The target was the cell division protein ZapA from Pseudomonadota.

Target sequence: MPLVSINIANRTYELACGEGEEARVQELAAYVDEKVTDLRKQMPGAAEIKLVVFAALLLADESREARGIARQAETARASASDSADTLATALEELITSRVDKMSKKVSGAA

Starting antibody Fv, numbered sequentially along each chain: VH: EVQLVESGGGLVQPGGSLRLSCAASGFLFFIAFMNWVRQAPGKGLEWVGQIRNSFFDYTTHYAESVKGRFTISRDDSKNSLYLQMNSLKTEDTAVYYCARFRPFSPRAPDYWGQGTTVTVSS VL: DIVMTQTPLSLSVTPGQPASISCKSSQSLLDKKGISSLNWVLQKPGQSPQRLIYEASNRASGVPDRFSGSGSGTDFTLKISRVEAEDVGVYYCMQLLNLYTFGQGTKLEIK

Backbone model:
Amino acid sequence: MPLVSINIANRTYELACGEGEEARVQELAAYVDEKVTDLRKQMPGAAEIKLVVFAALLLADESREARGIARQAETARASASDSADTLATALEELITSRVDKMSKKVSGAA
Amino acid sequence: EVQLVESGGGLVQPGGSLRLSCAASGFLFFIAFMNWVRQAPGKGLEWVGQIRNSFFDYTTHYAESVKGRFTISRDDSKNSLYLQMNSLKTEDTAVYYCARFRPFSPRAPDYWGQGTTVTVSS
Amino acid sequence: DIVMTQTPLSLSVTPGQPASISCKSSQSLLDKKGISSLNWVLQKPGQSPQRLIYEASNRASGVPDRFSGSGSGTDFTLKISRVEAEDVGVYYCMQLLNLYTFGQGTKLEIK
């Protein structure tokens, strides 16, 4: 099994991965490390483990919100039993509405 | 769904004190860095300050215009952010917004409350 | 302290015409990666602010492609290729390099 070398928070890890997965593992590690690096800039004296835990919790919370949006789209799809056009419109409208709603919440509009 | 709701605004005399609250829901409040931003009548936005989470000892930062007079605190058990305003001046009159700013890329002001109005007048 | 200066402070535009807003910082907003820590924020009438552009040139989710940001370091520009009625509001640039600072705002109105 191929080994892939990744670097997160100035520590190197070697992982055994499936053949052809090396690039994906490195891409995911770079994504995580980018978040840790951004947090380090704001808290340059903070312990690296604290930065990693903070990043992981933030990413996990975002994943939970994203899964909630996906479930809402799936529910709309499942209930649209009349036609493919009805299902496609419902999914498009649901996704568009959630994106618009998230944009308004970022602005704080009541 | 993320919501931020400010309260506690009102009329107060110069030299007085007022405490604002912000109730948060729909996200893990205890890990977030929270901010106060204000807007004086007919004026632009002004960042007031930030409080970090417990991982970073609830450290705070303030705009120079409010240092020594304003104190940001939070109660993670109540999902609440607070702004204690002391020695108020007429120039502190503003709508005060509670906000969550994303601390890593893409960095941005993610969510804002509706605001609460503070009027400092004789 | 980083000072953010916007011009113009007010802009009146005929629907369908372009609009351009300048933002200048007193010091470079480039981070170690060469990315400018500059956002554009829109506050529509009666609403709280909302994110428009991040990292100088990237549109936030749901922002129409008629909005574009450009510039680097100290000089930045927000452009609207064809102004629509819904674009009315106050536009702020915001630096995120060292804490946070807003520009004075540019009020966009429809003629």

Every structure and every effect on binding described here came from a computational prediction, and none was measured.

## Round 1: VH F27L, F55M and Y111L

In the variant with VH F27L, F55M and Y111L, predicted recognition of ZapA was poorer than in the starting design. The swaps lay in CDR-H1, CDR-H2 and CDR-H3, respectively. Neither antibody could be placed reliably on the target, so contacts offered no explanation. The starting design remained the parent sequence, the base for further swaps.

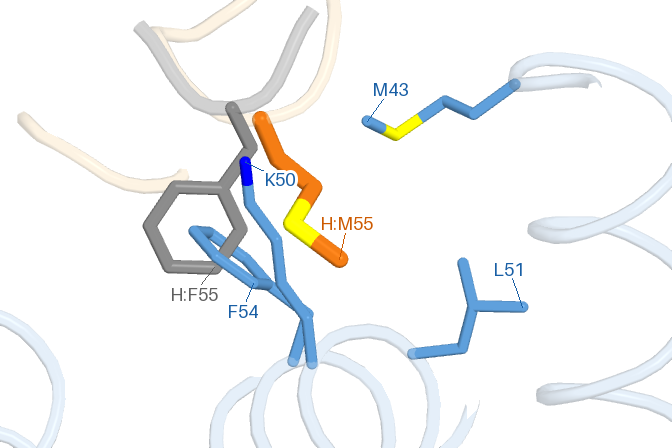
VH F55M is shown near ZapA M43, K50, L51 and F54, with the old binder overlaid on the new pose, the old side chain gray, the new one orange and target residues blue. The close-ups each come from a single predicted structure, whose polar contacts are dashed; the discussion ignores those that don't recur across predictions.

## Round 2: VH D110L

The VH D110L variant was predicted to bind less tightly than the parent sequence. This CDR-H3 swap replaced a negative charge with a hydrophobic side chain, but the binding geometry stayed too uncertain to interpret. It was dropped.

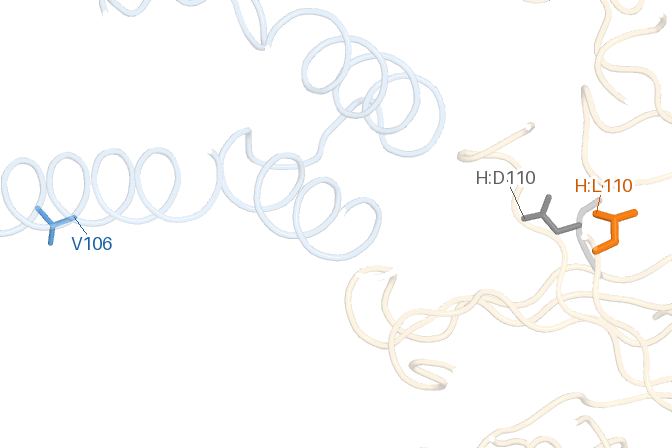
VH D110L is shown with ZapA V106.

## Round 3: VL L30S

The computed effect of VL L30S was favorable for binding. The small, polar serine in CDR-L1 made no consistent contact with ZapA, so its benefit may have been indirect, perhaps through loop conformation. This variant became the parent sequence, and its pose was defined well enough to trace contacts.

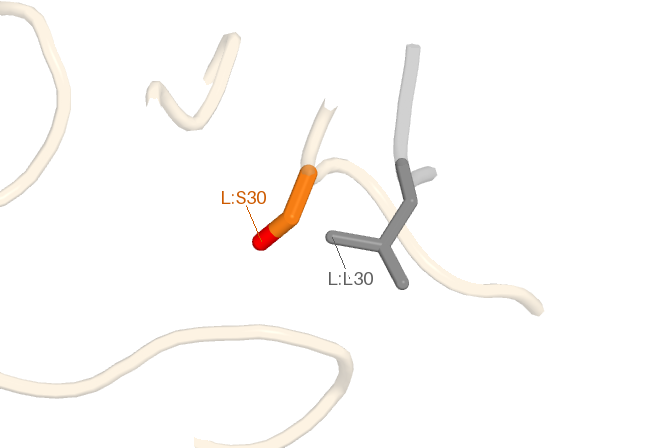
VL L30S is shown with no ZapA residue close enough to draw.

## Round 4: VH L28N

For VH L28N, modelled binding persisted essentially unchanged. The CDR-H1 leucine had rested against ZapA D61 and hydrogen-bonded to it through the backbone; asparagine also touched and hydrogen-bonded to D61. Among other shifts, VH R107 gained a salt bridge to ZapA D38 while VH S105 lost its hydrogen bond there. Gains and losses may have cancelled, and the swap was not kept.

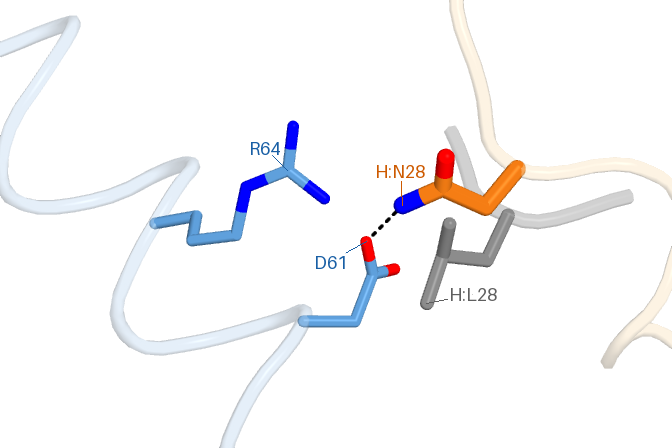
VH L28N is shown with ZapA D61 and R64.

## Round 5: VH R52H, R102F and F104N

Placed in the parent sequence, VH R52H, R102F and F104N seemed strongly unfavorable to predicted binding. VH R52 had hydrogen-bonded to the backbone of ZapA Q42, VH R102 had formed a salt bridge with ZapA E62, and VH F104 had nestled against ZapA K35, L39, A55, L58 and L59. With all three replaced, no reliable pose remained. The set was discarded, although no single swap could be blamed.

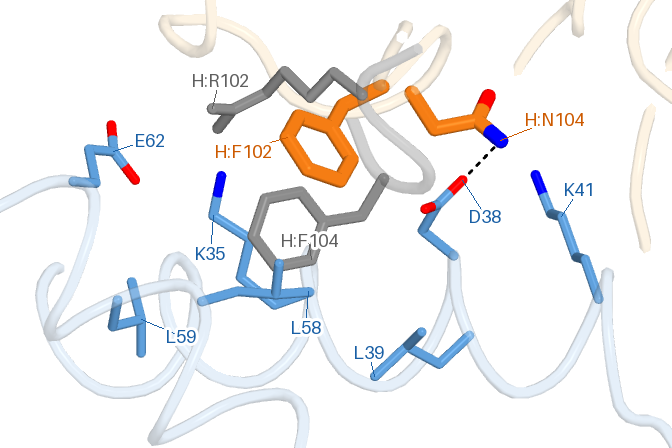
VH F104N and R102F are shown with ZapA K35, D38, L39, L58, L59 and E62.

## Round 6: VH L28N and N53V, VL L96I

Binding was evaluated for VH L28N and N53V with VL L96I, which together helped in the prediction. VH N28 hydrogen-bonded to ZapA D61. In CDR-H2, VH N53 had only grazed ZapA F54, whereas valine set a nonpolar surface against the ring. VL position 96 made no lasting contact before or after.

Because VH L28N alone had been neutral, the valine contact was a plausible contributor, but it was never tested separately. All three swaps entered the parent sequence.

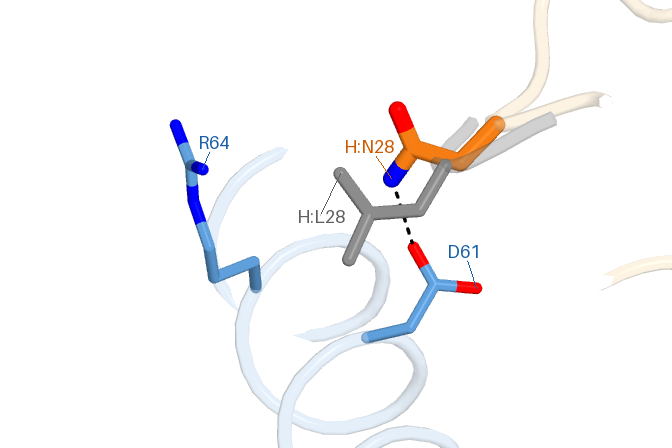
VH L28N is shown beside ZapA D61 and R64.

## Round 7: VH F104D

In the VH F104D variant, predicted recognition was about equal to that of the parent sequence. The CDR-H3 phenylalanine had touched ZapA K35, D38, A55, L58, L59 and E62. Aspartate still met K35 and L58 and added a salt bridge to K35, which may have offset its reduced packing and its proximity to the negatively charged E62. The parent sequence kept phenylalanine.

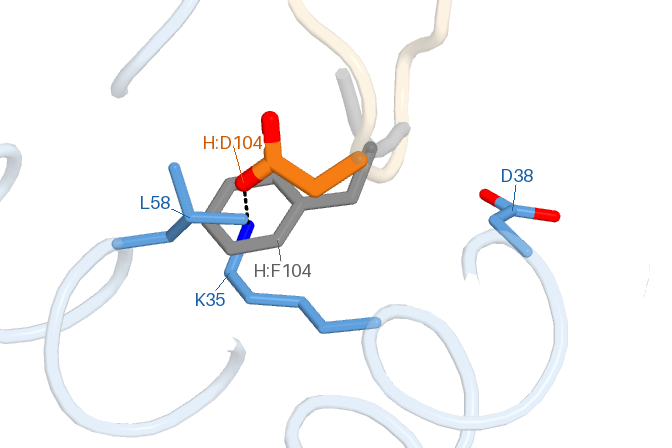
VH F104D is shown with ZapA K35, D38 and L58, with the old binder overlaid on the new pose.

## Round 8: VH R107S

The VH R107S variant was predicted to bind far less tightly than the parent sequence. Arginine in CDR-H3 had lain against ZapA D38 and Q42, while serine found no stable partner. The pose shifted, and VH R102 lost its salt bridge to ZapA E62, suggesting that the long side chain had helped position the loop. Arginine was retained.

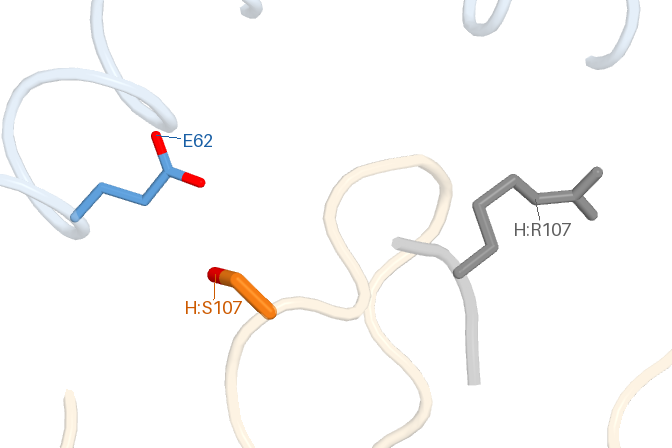
VH R107S is shown with ZapA E62, with the old binder overlaid on the new pose.

## Round 9: VH F104I

The computed effect of VH F104I was favorable. Isoleucine touched less of ZapA than phenylalanine had, but it kept K35 and L58 and recovered L39, a contact lost in round 6. A compact, branched side chain may have fitted between the target leucines better than a flat ring. The swap joined the parent sequence.

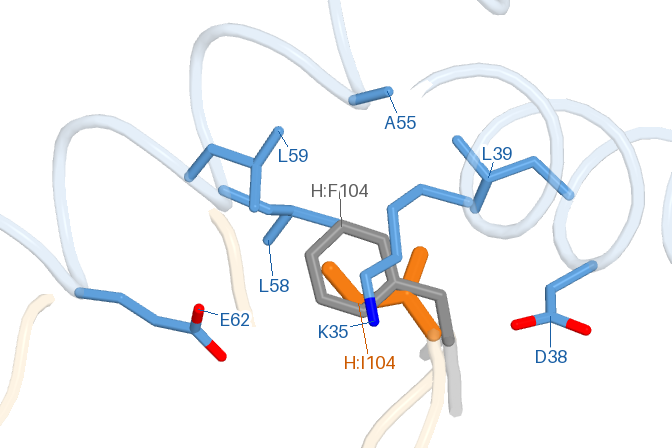
VH F104I is shown with ZapA K35, D38, L39, A55, L58, L59 and E62.

## Round 10: VH F33V, R52A and F55K

With VH F33V, R52A and F55K, modelled binding deteriorated sharply. Valine in CDR-H1 kept contact with ZapA F54 but lost M43. In CDR-H2, alanine gave up the hydrogen bond to the ZapA Q42 backbone, while lysine touched ZapA K50 and V53 but no longer F54. Thinner coverage of this largely hydrophobic patch was a likely cause, though the individual effects could not be separated. None was kept.

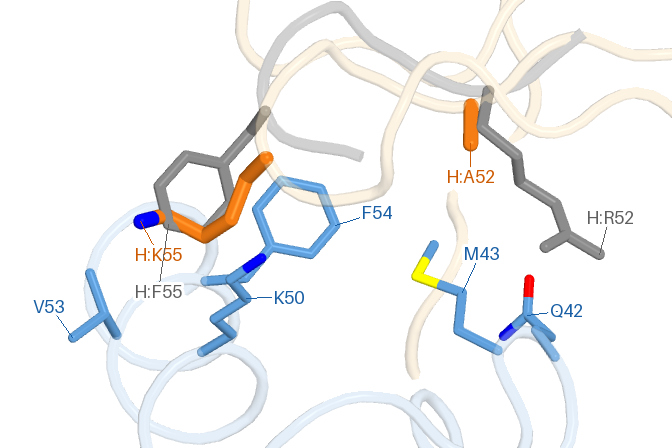
VH F55K and R52A are shown with ZapA Q42, M43, K50, V53 and F54.

## Round 11: VH R52M, F55Y and F56Y

Together, VH R52M, F55Y and F56Y appeared unfavorable to predicted binding. Both tyrosines preserved the packing of the phenylalanines, and VH Y55 added a hydrogen bond to the ZapA K50 backbone. Methionine leaned on ZapA Q42 and M43 but lacked arginine's hydrogen bond. That loss, or the cost of placing hydroxyl groups near a nonpolar surface, might have explained the decline. The parent sequence stood.

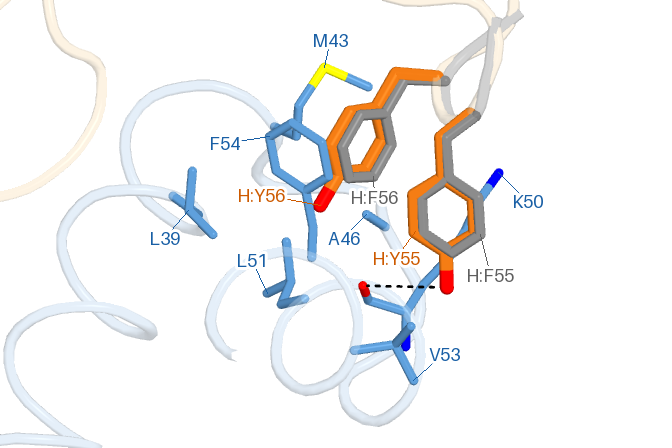
VH F56Y and F55Y are shown with ZapA M43, K50, L51, V53 and F54.

## Round 12: VH F55D

Evaluated alone, VH F55D greatly hurt predicted binding. The backbone hydrogen bond to ZapA K50 survived, but packing against ZapA K50, V53 and F54 disappeared, and aspartate formed no salt bridge with the lysine. This site apparently needed nonpolar bulk more than an opposite charge, so phenylalanine stayed.

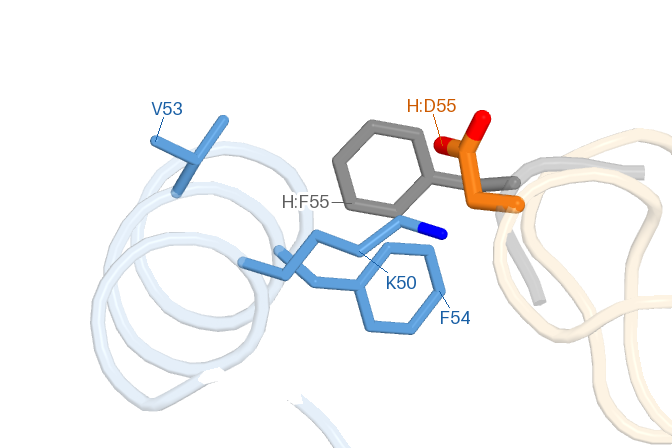
VH F55D is shown with ZapA K50, V53 and F54.

## Round 13: VH I104P

In the VH I104P variant, predicted recognition was poorer than in the parent sequence. Proline touched ZapA K35 and D38 but lost L39 and L58, and VH R102 traded its salt bridge with ZapA E62 for one with E65. Lost leucine contacts and a more constrained backbone may both have contributed. The swap was rejected.

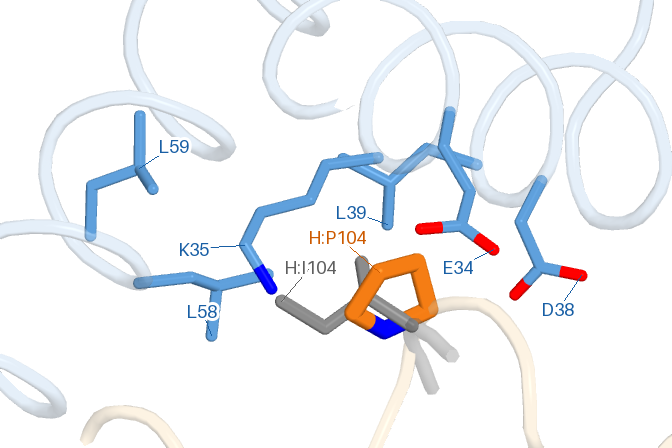
VH I104P is shown with ZapA E34, K35, D38, L39, L58 and L59.

## Round 14: VH I31W

The VH I31W variant was predicted to bind less tightly than the parent sequence. Isoleucine in CDR-H1 had contacted ZapA F54, L58 and D61. Tryptophan exchanged L58 for L57, and the hydrogen bond from VH N28 to ZapA D61 vanished, possibly because the larger ring crowded the site. Isoleucine was kept.

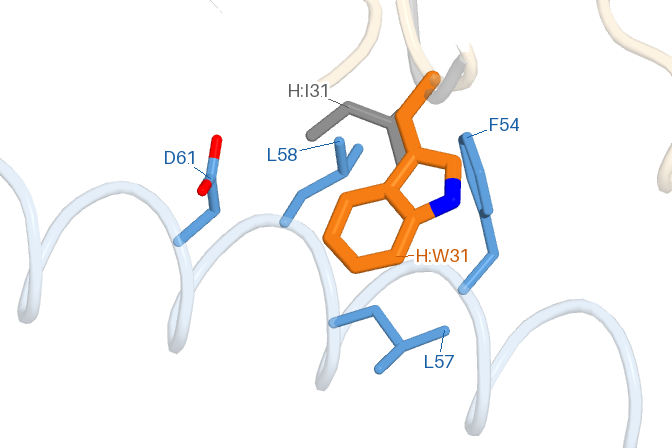
VH I31W is shown with ZapA F54, L57, L58 and D61.

## The final design

The best design came from round 9 and carried VH L28N, N53V and F104I with VL L30S and L96I. Its predicted binding was far better than that of the starting design, with moderate confidence in the modelled interface.

Final sequence: VH: EVQLVESGGGLVQPGGSLRLSCAASGFNFFIAFMNWVRQAPGKGLEWVGQIRVSFFDYTTHYAESVKGRFTISRDDSKNSLYLQMNSLKTEDTAVYYCARFRPISPRAPDYWGQGTTVTVSS VL: DIVMTQTPLSLSVTPGQPASISCKSSQSLSDKKGISSLNWVLQKPGQSPQRLIYEASNRASGVPDRFSGSGSGTDFTLKISRVEAEDVGVYYCMQILNLYTFGQGTKLEIK

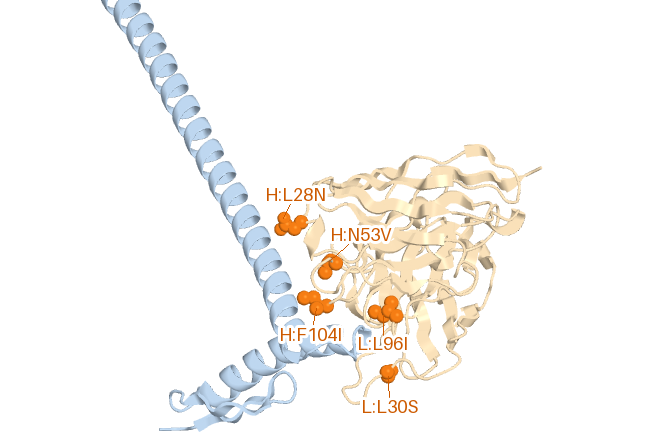
The whole final complex is shown with ZapA pale blue, the antibody pale orange and side chains that differ from the start as orange spheres.

## What the predictions favored

The predictions favored hydrophobic coverage of ZapA F54 and its neighbors M43, K50, L51, V53 and L58. Aromatic VH F33, F55 and F56 supplied it alongside the compact VH I31 and V53. At VH 104, isoleucine against ZapA K35, L39 and L58 fared best, although aspartate had matched phenylalanine.

Polar contacts surrounded this core: VH N28 with ZapA D61, VH R52 with the ZapA Q42 backbone, VH R102 with ZapA E62, VH S105 with ZapA E34 and K35, and VL D31 with ZapA K41. Most were never tested individually. The predictions also preferred the long VH R107 against ZapA D38 and Q42, and serine over leucine at VL 30 despite its lack of steady contact.

The clearest things to avoid were an acidic residue at VH 55 and a short side chain at VH 107, followed by proline at VH 104, a bulky ring at VH 31 and, in the starting design, leucine at VH 110.